Biochemist: This site on bacterial cysteine dioxygenase mixes greasy strands with aromatic and arginine-bearing loops. How does a 75-residue minibinder cover the nonpolar surface while accommodating the charges?

The target sequence is: MGDPGLVEWRGAAVISDDLRQGPPMLRCLLKLLPHRDLYDPDADQVYMRRHYLFRSPFGGVFLHNIRTSDAGRDLHDHPWAFMSVLLKGGYVEQTPEGSRHIEAPAVTVHSPDDLHRIALENGEVWSLFIHGPRRQTWGFATDQGWVRHDEYDSDYTSVHRRSRGRP

The starting binder is: MLSPIMRAILRLFYAAAKVLNPIAPDPDGLFPDDFDPDDDDDWAALFALFPDFDPNDPFGDDPFGEFADRYYRRR

Structural biologist: We can compare each mutant with the parent sequence, the best design so far. Every structure and binding effect here is computed, not measured.

Biochemist: Does the mutant with I9→R, L46→F, F64→G and D69→A gain or lose affinity?

Structural biologist: It loses predicted affinity. In the binder's tail loop, G64 gives up packing on target W80, and A69 loses the salt bridge to target R36. On helix 1, R9 hydrogen-bonds to the backbone of target L53 but leaves V61, while helix 2's F46 stays on target F58. The pose shifts, and no single mutation can be blamed.

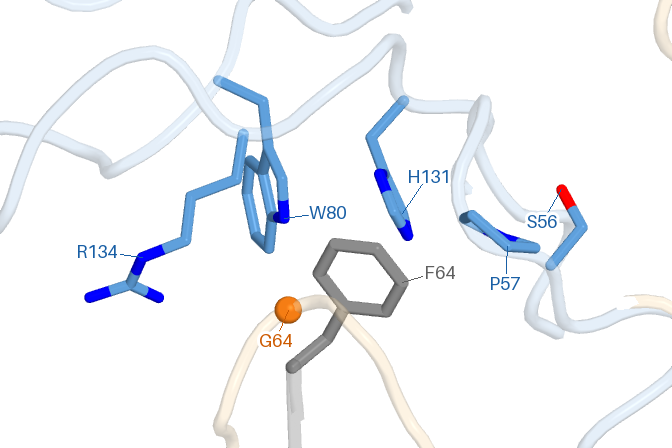
F64→G, with the old side chain gray, the new residue orange, and target residues including W80 and R134 blue. Here and below, any dashes link polar atoms that lie close in one sampled model; the discussion ignores those that don't recur across predictions.

Biochemist: Are L10→W, L12→W, V19→S and Y72→L a gain-of-affinity combination?

Structural biologist: No, predicted affinity falls sharply, and no reliable pose emerges. In the parent sequence, helix 1's L10, L12 and V19 cover target F54, I130, M83 and V109, and tail Y72 meets target Y39 and P41. Tryptophans may crowd the helix face, while serine offers little nonpolar surface.

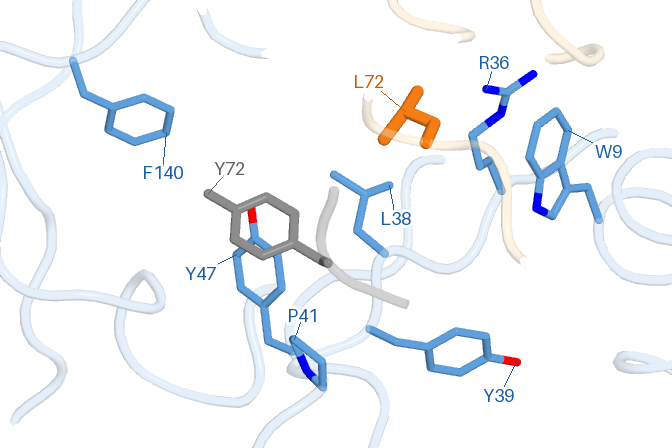
Y72→L laid onto the parent pose, near target Y39 and P41.

Biochemist: Are L12→F, G65→K, Y71→M and R74→K expected to increase affinity?

Structural biologist: No; a decrease is expected. Helical F12 adds target V61, but the tail loosens as the pose shifts. K65 loses a backbone hydrogen bond to target R36, M71 leaves target Y152, and K74 makes no lasting contact. Those losses may outweigh the added packing.

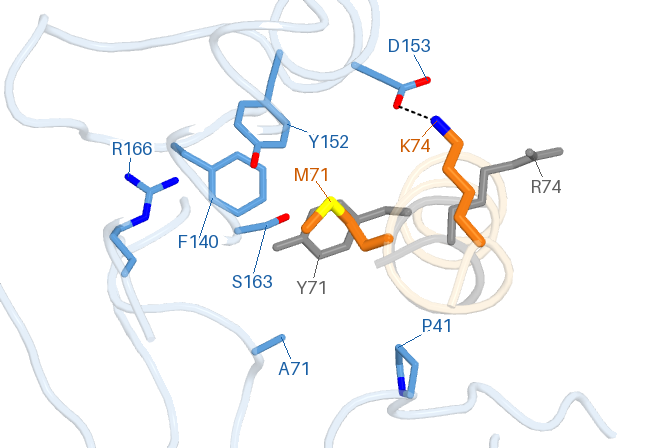
Y71→M and R74→K, with target P41 and Y152.

Biochemist: True or false: with M6→Q, V19→A, D34→N and L46→V, the binder no longer binds as well.

Structural biologist: True, it is predicted to bind far less well, with no dependable pose. Helical V19 and L46 normally cover target M83, V109 and F58, so shorter side chains may leave gaps. Binder M6 and D34 have little or no contact to lose.

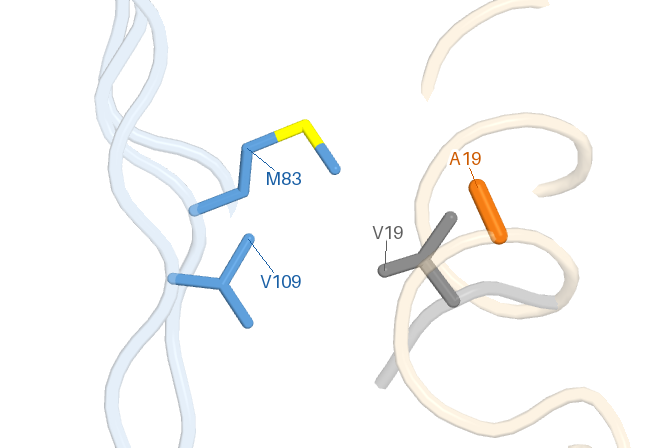
V19→A laid onto the parent pose, beside target M83 and V109.

Biochemist: True or false: F47→R, F50→L, D69→N and R75→Y strengthen binding.

Structural biologist: False; modelled binding gets much weaker, and the placement is uncertain. In the parent sequence, helix 2's F47 and loop F50 both contact target F58, a greasy setting that probably suits arginine poorly. Neutral N69 also cannot keep the salt bridge to target R36. Binder R75 has no regular partner.

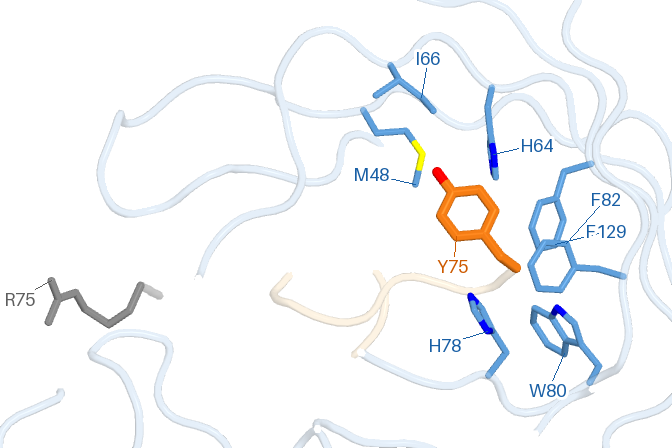
R75→Y laid onto the parent pose, near target H78, W80 and F82.

Biochemist: Does the mutant with L30→Y and F67→L gain or lose affinity?

Structural biologist: It loses a great deal of predicted affinity. These loop positions ordinarily rest on target F58 and W138, respectively. Tyrosine may be too bulky, or leucine a poor substitute for a ring against tryptophan, but there is no trustworthy pose to consult.

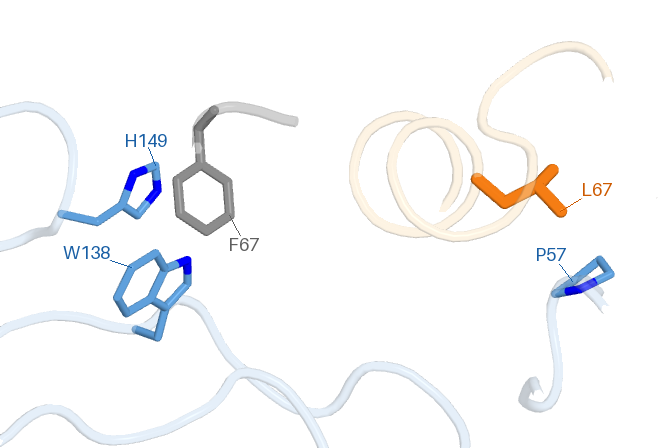
F67→L laid onto the parent pose, near target W138 and H149.

Biochemist: Are I9→V, L12→Q, F47→M and G65→K a gain-of-affinity set?

Structural biologist: No, they greatly reduce computed affinity and leave the pose unresolved. Helical I9, L12 and F47 normally cover target L53, F54, F58, V61 and I130. Smaller, more polar or more flexible replacements plausibly weaken that packing, and K65 may restrict the tail's backbone.

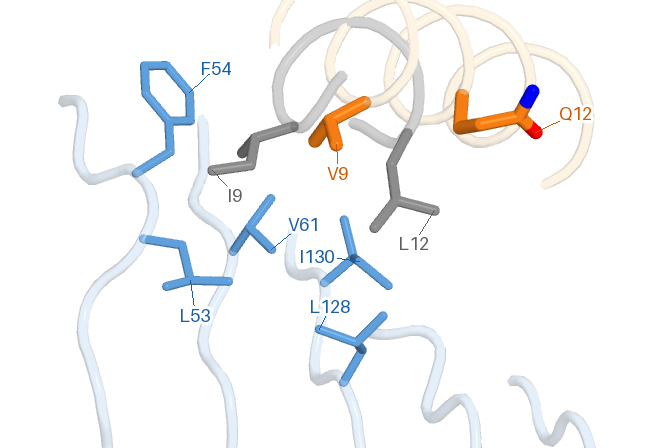
I9→V and L12→Q laid onto the parent pose, with target L53, V61 and I130.

Biochemist: Are F13→L and V19→A expected to increase affinity?

Structural biologist: No; a large decrease is expected. On helix 1, L13 loses phenylalanine's reach to target F58 and I130, while A19 leaves target V109 and only grazes M83. The pose shifts, suggesting that this face needs enough bulk to stay seated.

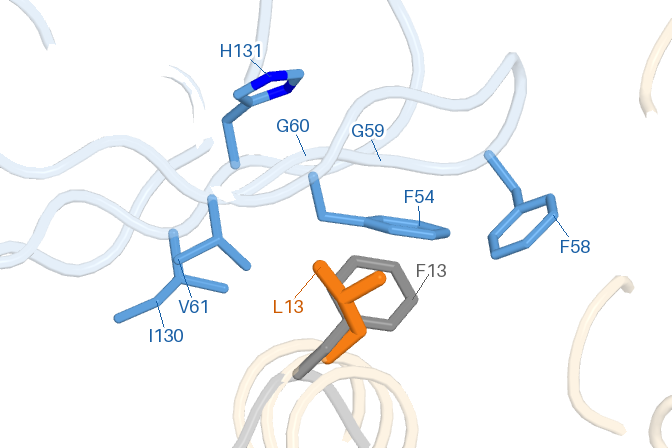
F13→L among target F54, F58, V61 and I130.

Biochemist: True or false: with A17→M, I23→V, P63→D and F64→Y, the binder no longer binds as well.

Structural biologist: False; it is predicted to bind better, and this becomes the parent sequence. On helix 1, M17 reaches target H131 and G132, which alanine does not, and V23 settles on target V109. In the tail, D63 forms a salt bridge with target R134, and Y64 contacts target W138 as well as W80. Any of the four could contribute.

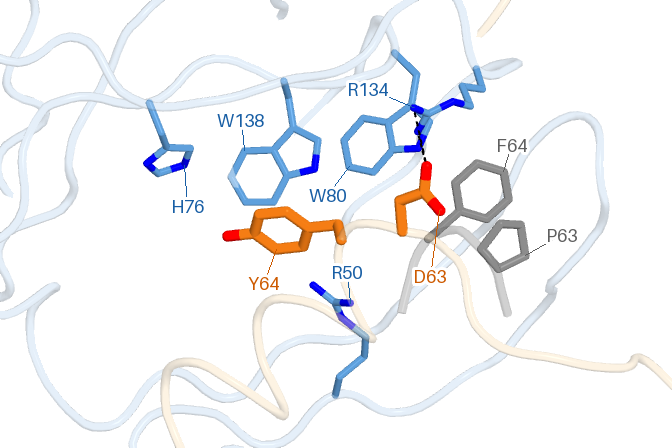
F64→Y and P63→D near target W80, R134 and W138, with the old binder laid onto the new pose.

Biochemist: True or false: F13→Y and D63→I strengthen binding.

Structural biologist: False; predicted binding is essentially unchanged, so the parent sequence stays. Helical Y13 keeps most of the ring's packing, losing target I130 but hydrogen-bonding to the backbone of target F58. Tail I63 loses the salt bridge to target R134. The effects may cancel, or each may be small.

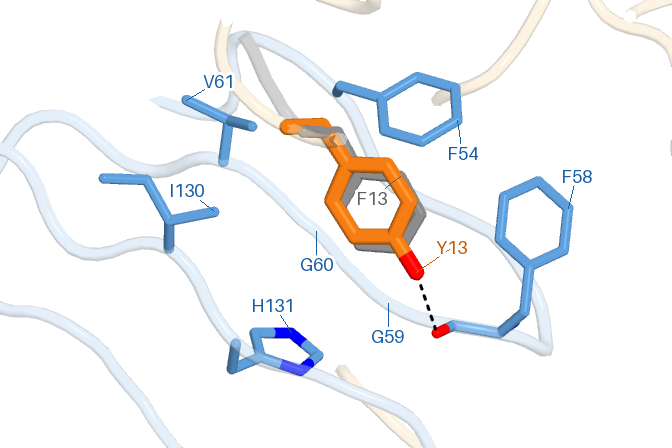
F13→Y, with target F58, V61 and I130.

Biochemist: Does the mutant with A24→M, D63→N, Y71→F and Y72→M gain or lose affinity?

Structural biologist: Neither; computed affinity is conserved, and the mutations are not kept. Loop M24 loses a backbone hydrogen bond to target R135, and N63 loses the salt bridge. In a shifted pose, F71 and M72 lie along target P133 to Q136, which may compensate.

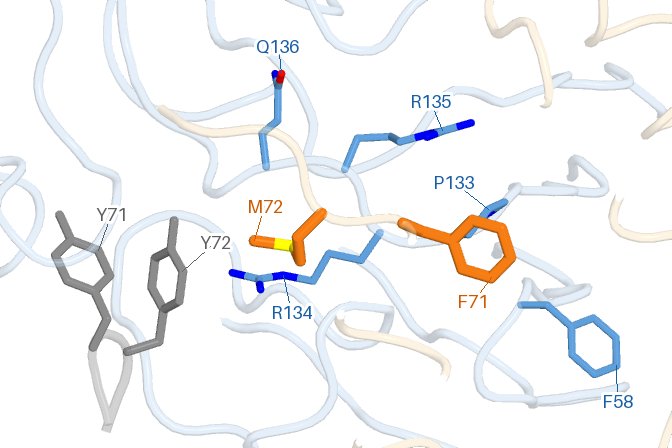
Y71→F and Y72→M near target P133, R134 and R135, with the old binder laid onto the new pose.

Biochemist: Are L30→F and D33→E a gain-of-affinity pair?

Structural biologist: No, they reduce predicted affinity. Loop F30 keeps target F58 and adds P133, while binder position 33 has no stable contact either way. The contacts don't explain this loss.

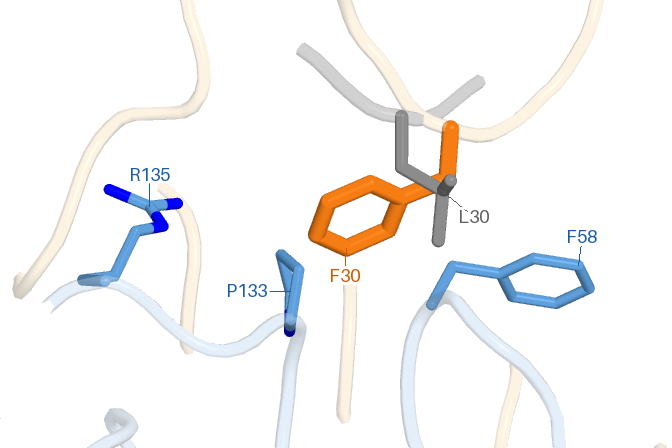
L30→F beside target F58 and P133.

Biochemist: Are N21→D and R70→D expected to increase affinity?

Structural biologist: Yes, an increase is expected, and both join the parent sequence. Neither helical D21 nor tail D70 holds onto the target, and the old R70 only brushes target H149, D150 and D153. Elsewhere, binder M6 gains target F54, and binder E66 hydrogen-bonds to target Y52. The benefit seems indirect, perhaps through added negative charge favoring an arginine-rich site.

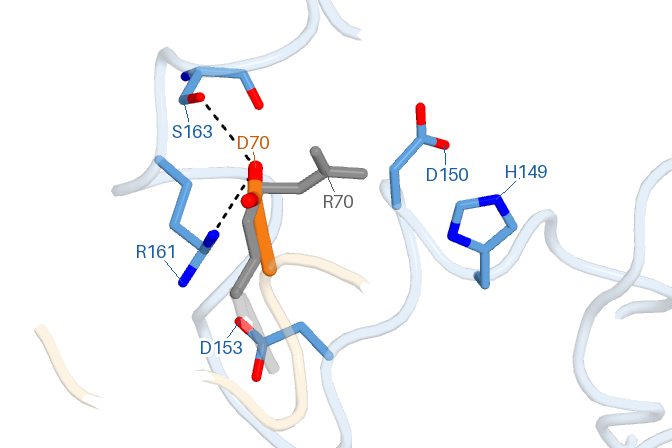
R70→D, with target H149, D150 and D153.

Biochemist: True or false: with M17→Y, F53→N, D70→E and Y72→S, the binder no longer binds as well.

Structural biologist: True, it is predicted to bind less well. The pose shifts, and helical Y17 trades target I130, H131 and G132 for P133. Loop N53 gives up packing around target F54 and F58, and tail S72 loses target L38, Y47 and the backbone hydrogen bond with Y39. Binder E70 stays unengaged. Removing those two rings is a plausible cost.

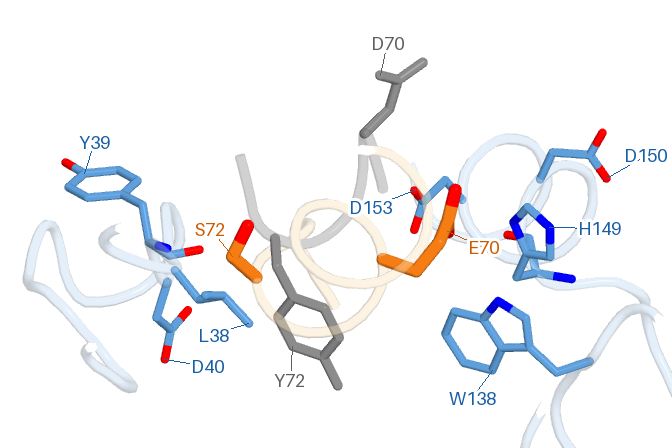
Y72→S and D70→E, with target L38, Y39 and H149.

Biochemist: True or false: V23→L, A24→S, L30→F and D70→R strengthen binding.

Structural biologist: False; modelled binding gets weaker. Helical L23 adds target S111 and loop F30 adds target P133, but loop S24 loses its packing and the backbone hydrogen bond to target R135 as the pose moves. R70 also reverses half of the favorable aspartate pair, so several causes are possible.

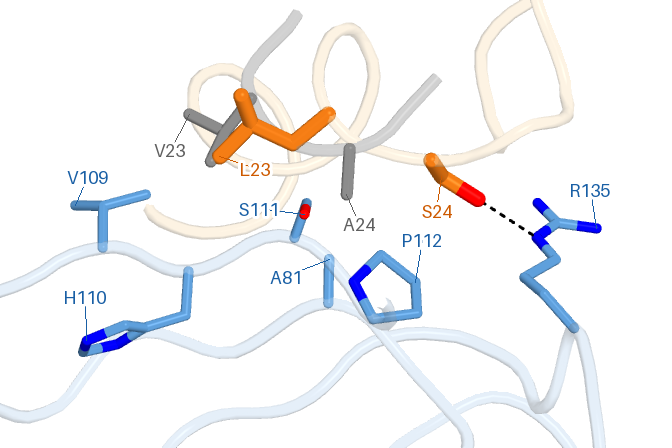
V23→L and A24→S, with target V109, S111 and R135.

Biochemist: Does the mutant with F47→M and F59→L gain or lose affinity?

Structural biologist: It loses predicted affinity. Helix 2's M47 still meets target F58, but loop L59 lets go of target P34 and Y52, and the pose shifts. That suggests the ring at 59 anchors its loop, although M47 could share responsibility.

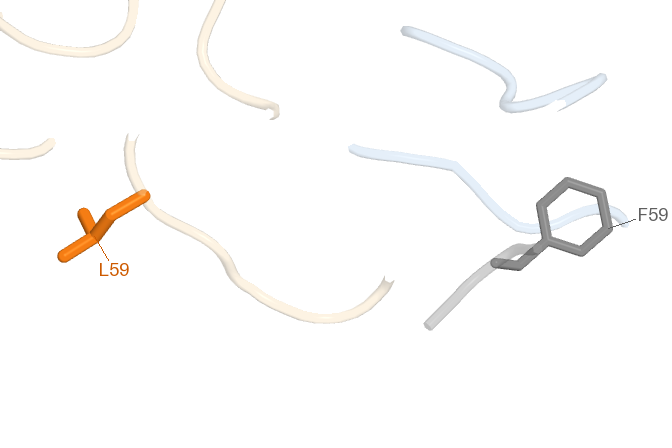
F59→L, with the old binder laid onto the new pose and no target residue close enough to draw.

Biochemist: Are I9→W and L30→I a gain-of-affinity pair?

Structural biologist: No, computed affinity drops steeply. Helical W9 keeps target L53 and V61 but loses F54, and binder F13 comes off target V61. Loop I30 keeps target F58 and adds P133. Tryptophan may disturb the helix's fit, though these modest changes hardly explain so large a drop.

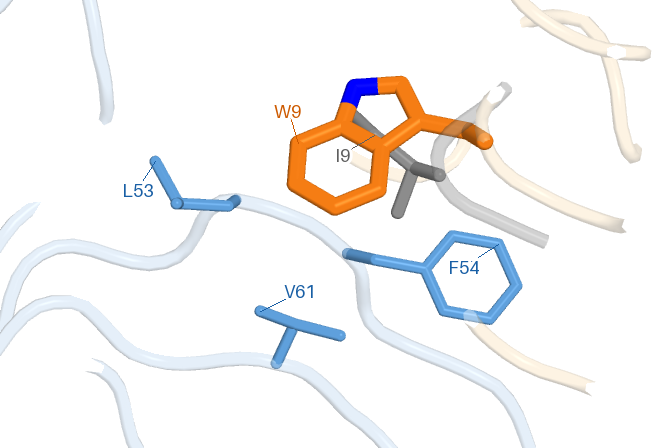
I9→W against target L53, F54 and V61.

Biochemist: Are L12→P and F53→Y expected to increase affinity?

Structural biologist: No; a decrease is expected. P12 loses target L128, and proline, lacking a backbone NH, probably distorts helix 1. Consistent with that, binder I9 leaves target L53 and binder M17 leaves target I130. Loop Y53 also loses target F54, so proline may not act alone.

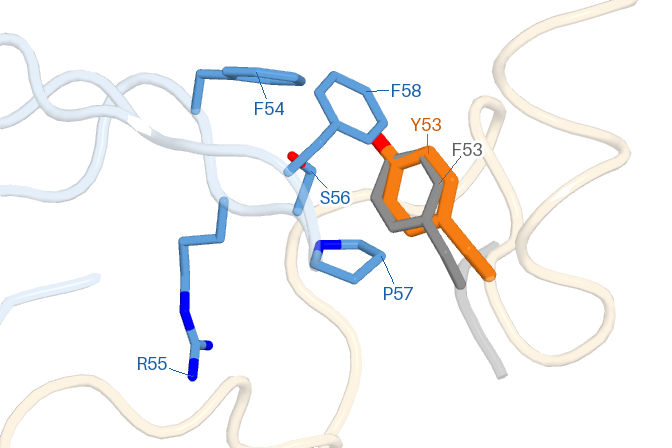
F53→Y, with target F54, P57 and F58.

Biochemist: Which design is best overall?

Structural biologist: The one carrying A17→M, N21→D, I23→V, P63→D, F64→Y and R70→D. It is predicted to bind far better than the start, with a confidently modelled interface.

Its sequence is: MLSPIMRAILRLFYAAMKVLDPVAPDPDGLFPDDFDPDDDDDWAALFALFPDFDPNDPFGDDDYGEFADDYYRRR

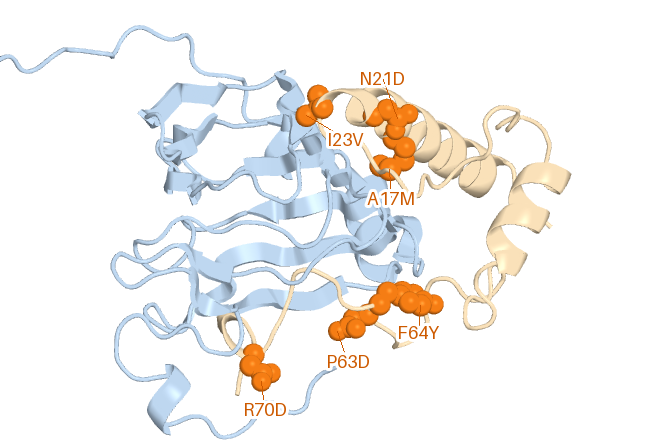
The whole final complex, with the target pale blue, the binder pale orange, and side chains that differ from the start as orange spheres.

Biochemist: What does this target want from a binder?

Structural biologist: The predictions favor a closely fitted nonpolar face on helix 1. That means aliphatic side chains at 9, 10 and 12 and an aromatic ring at 13, over target L53, F54, V61, L128 and I130. Binder M17 reaches target H131, while V19, L20 and V23 cover the patch around target M83 and V109. Binder L30, L46, F47, F50 and F53 surround target F58, and binder F59 lays a ring on target Y52.

In the tail, they favor aromatics mixed with acids: Y64 by target P57, F67 against target W80 and W138, Y71 on target Y152, Y72 on target L38 and Y47, and E66 paired with target R36 and R55. Aspartates at 21 and 70 help as a pair, whereas a salt bridge from 63 appears dispensable.

They disfavor shrinking or greatly enlarging the helix's packed side chains, putting charge or proline among them, and stripping rings from the loops without replacement contacts. Because the mutations come in groups, each single-position preference remains an inference.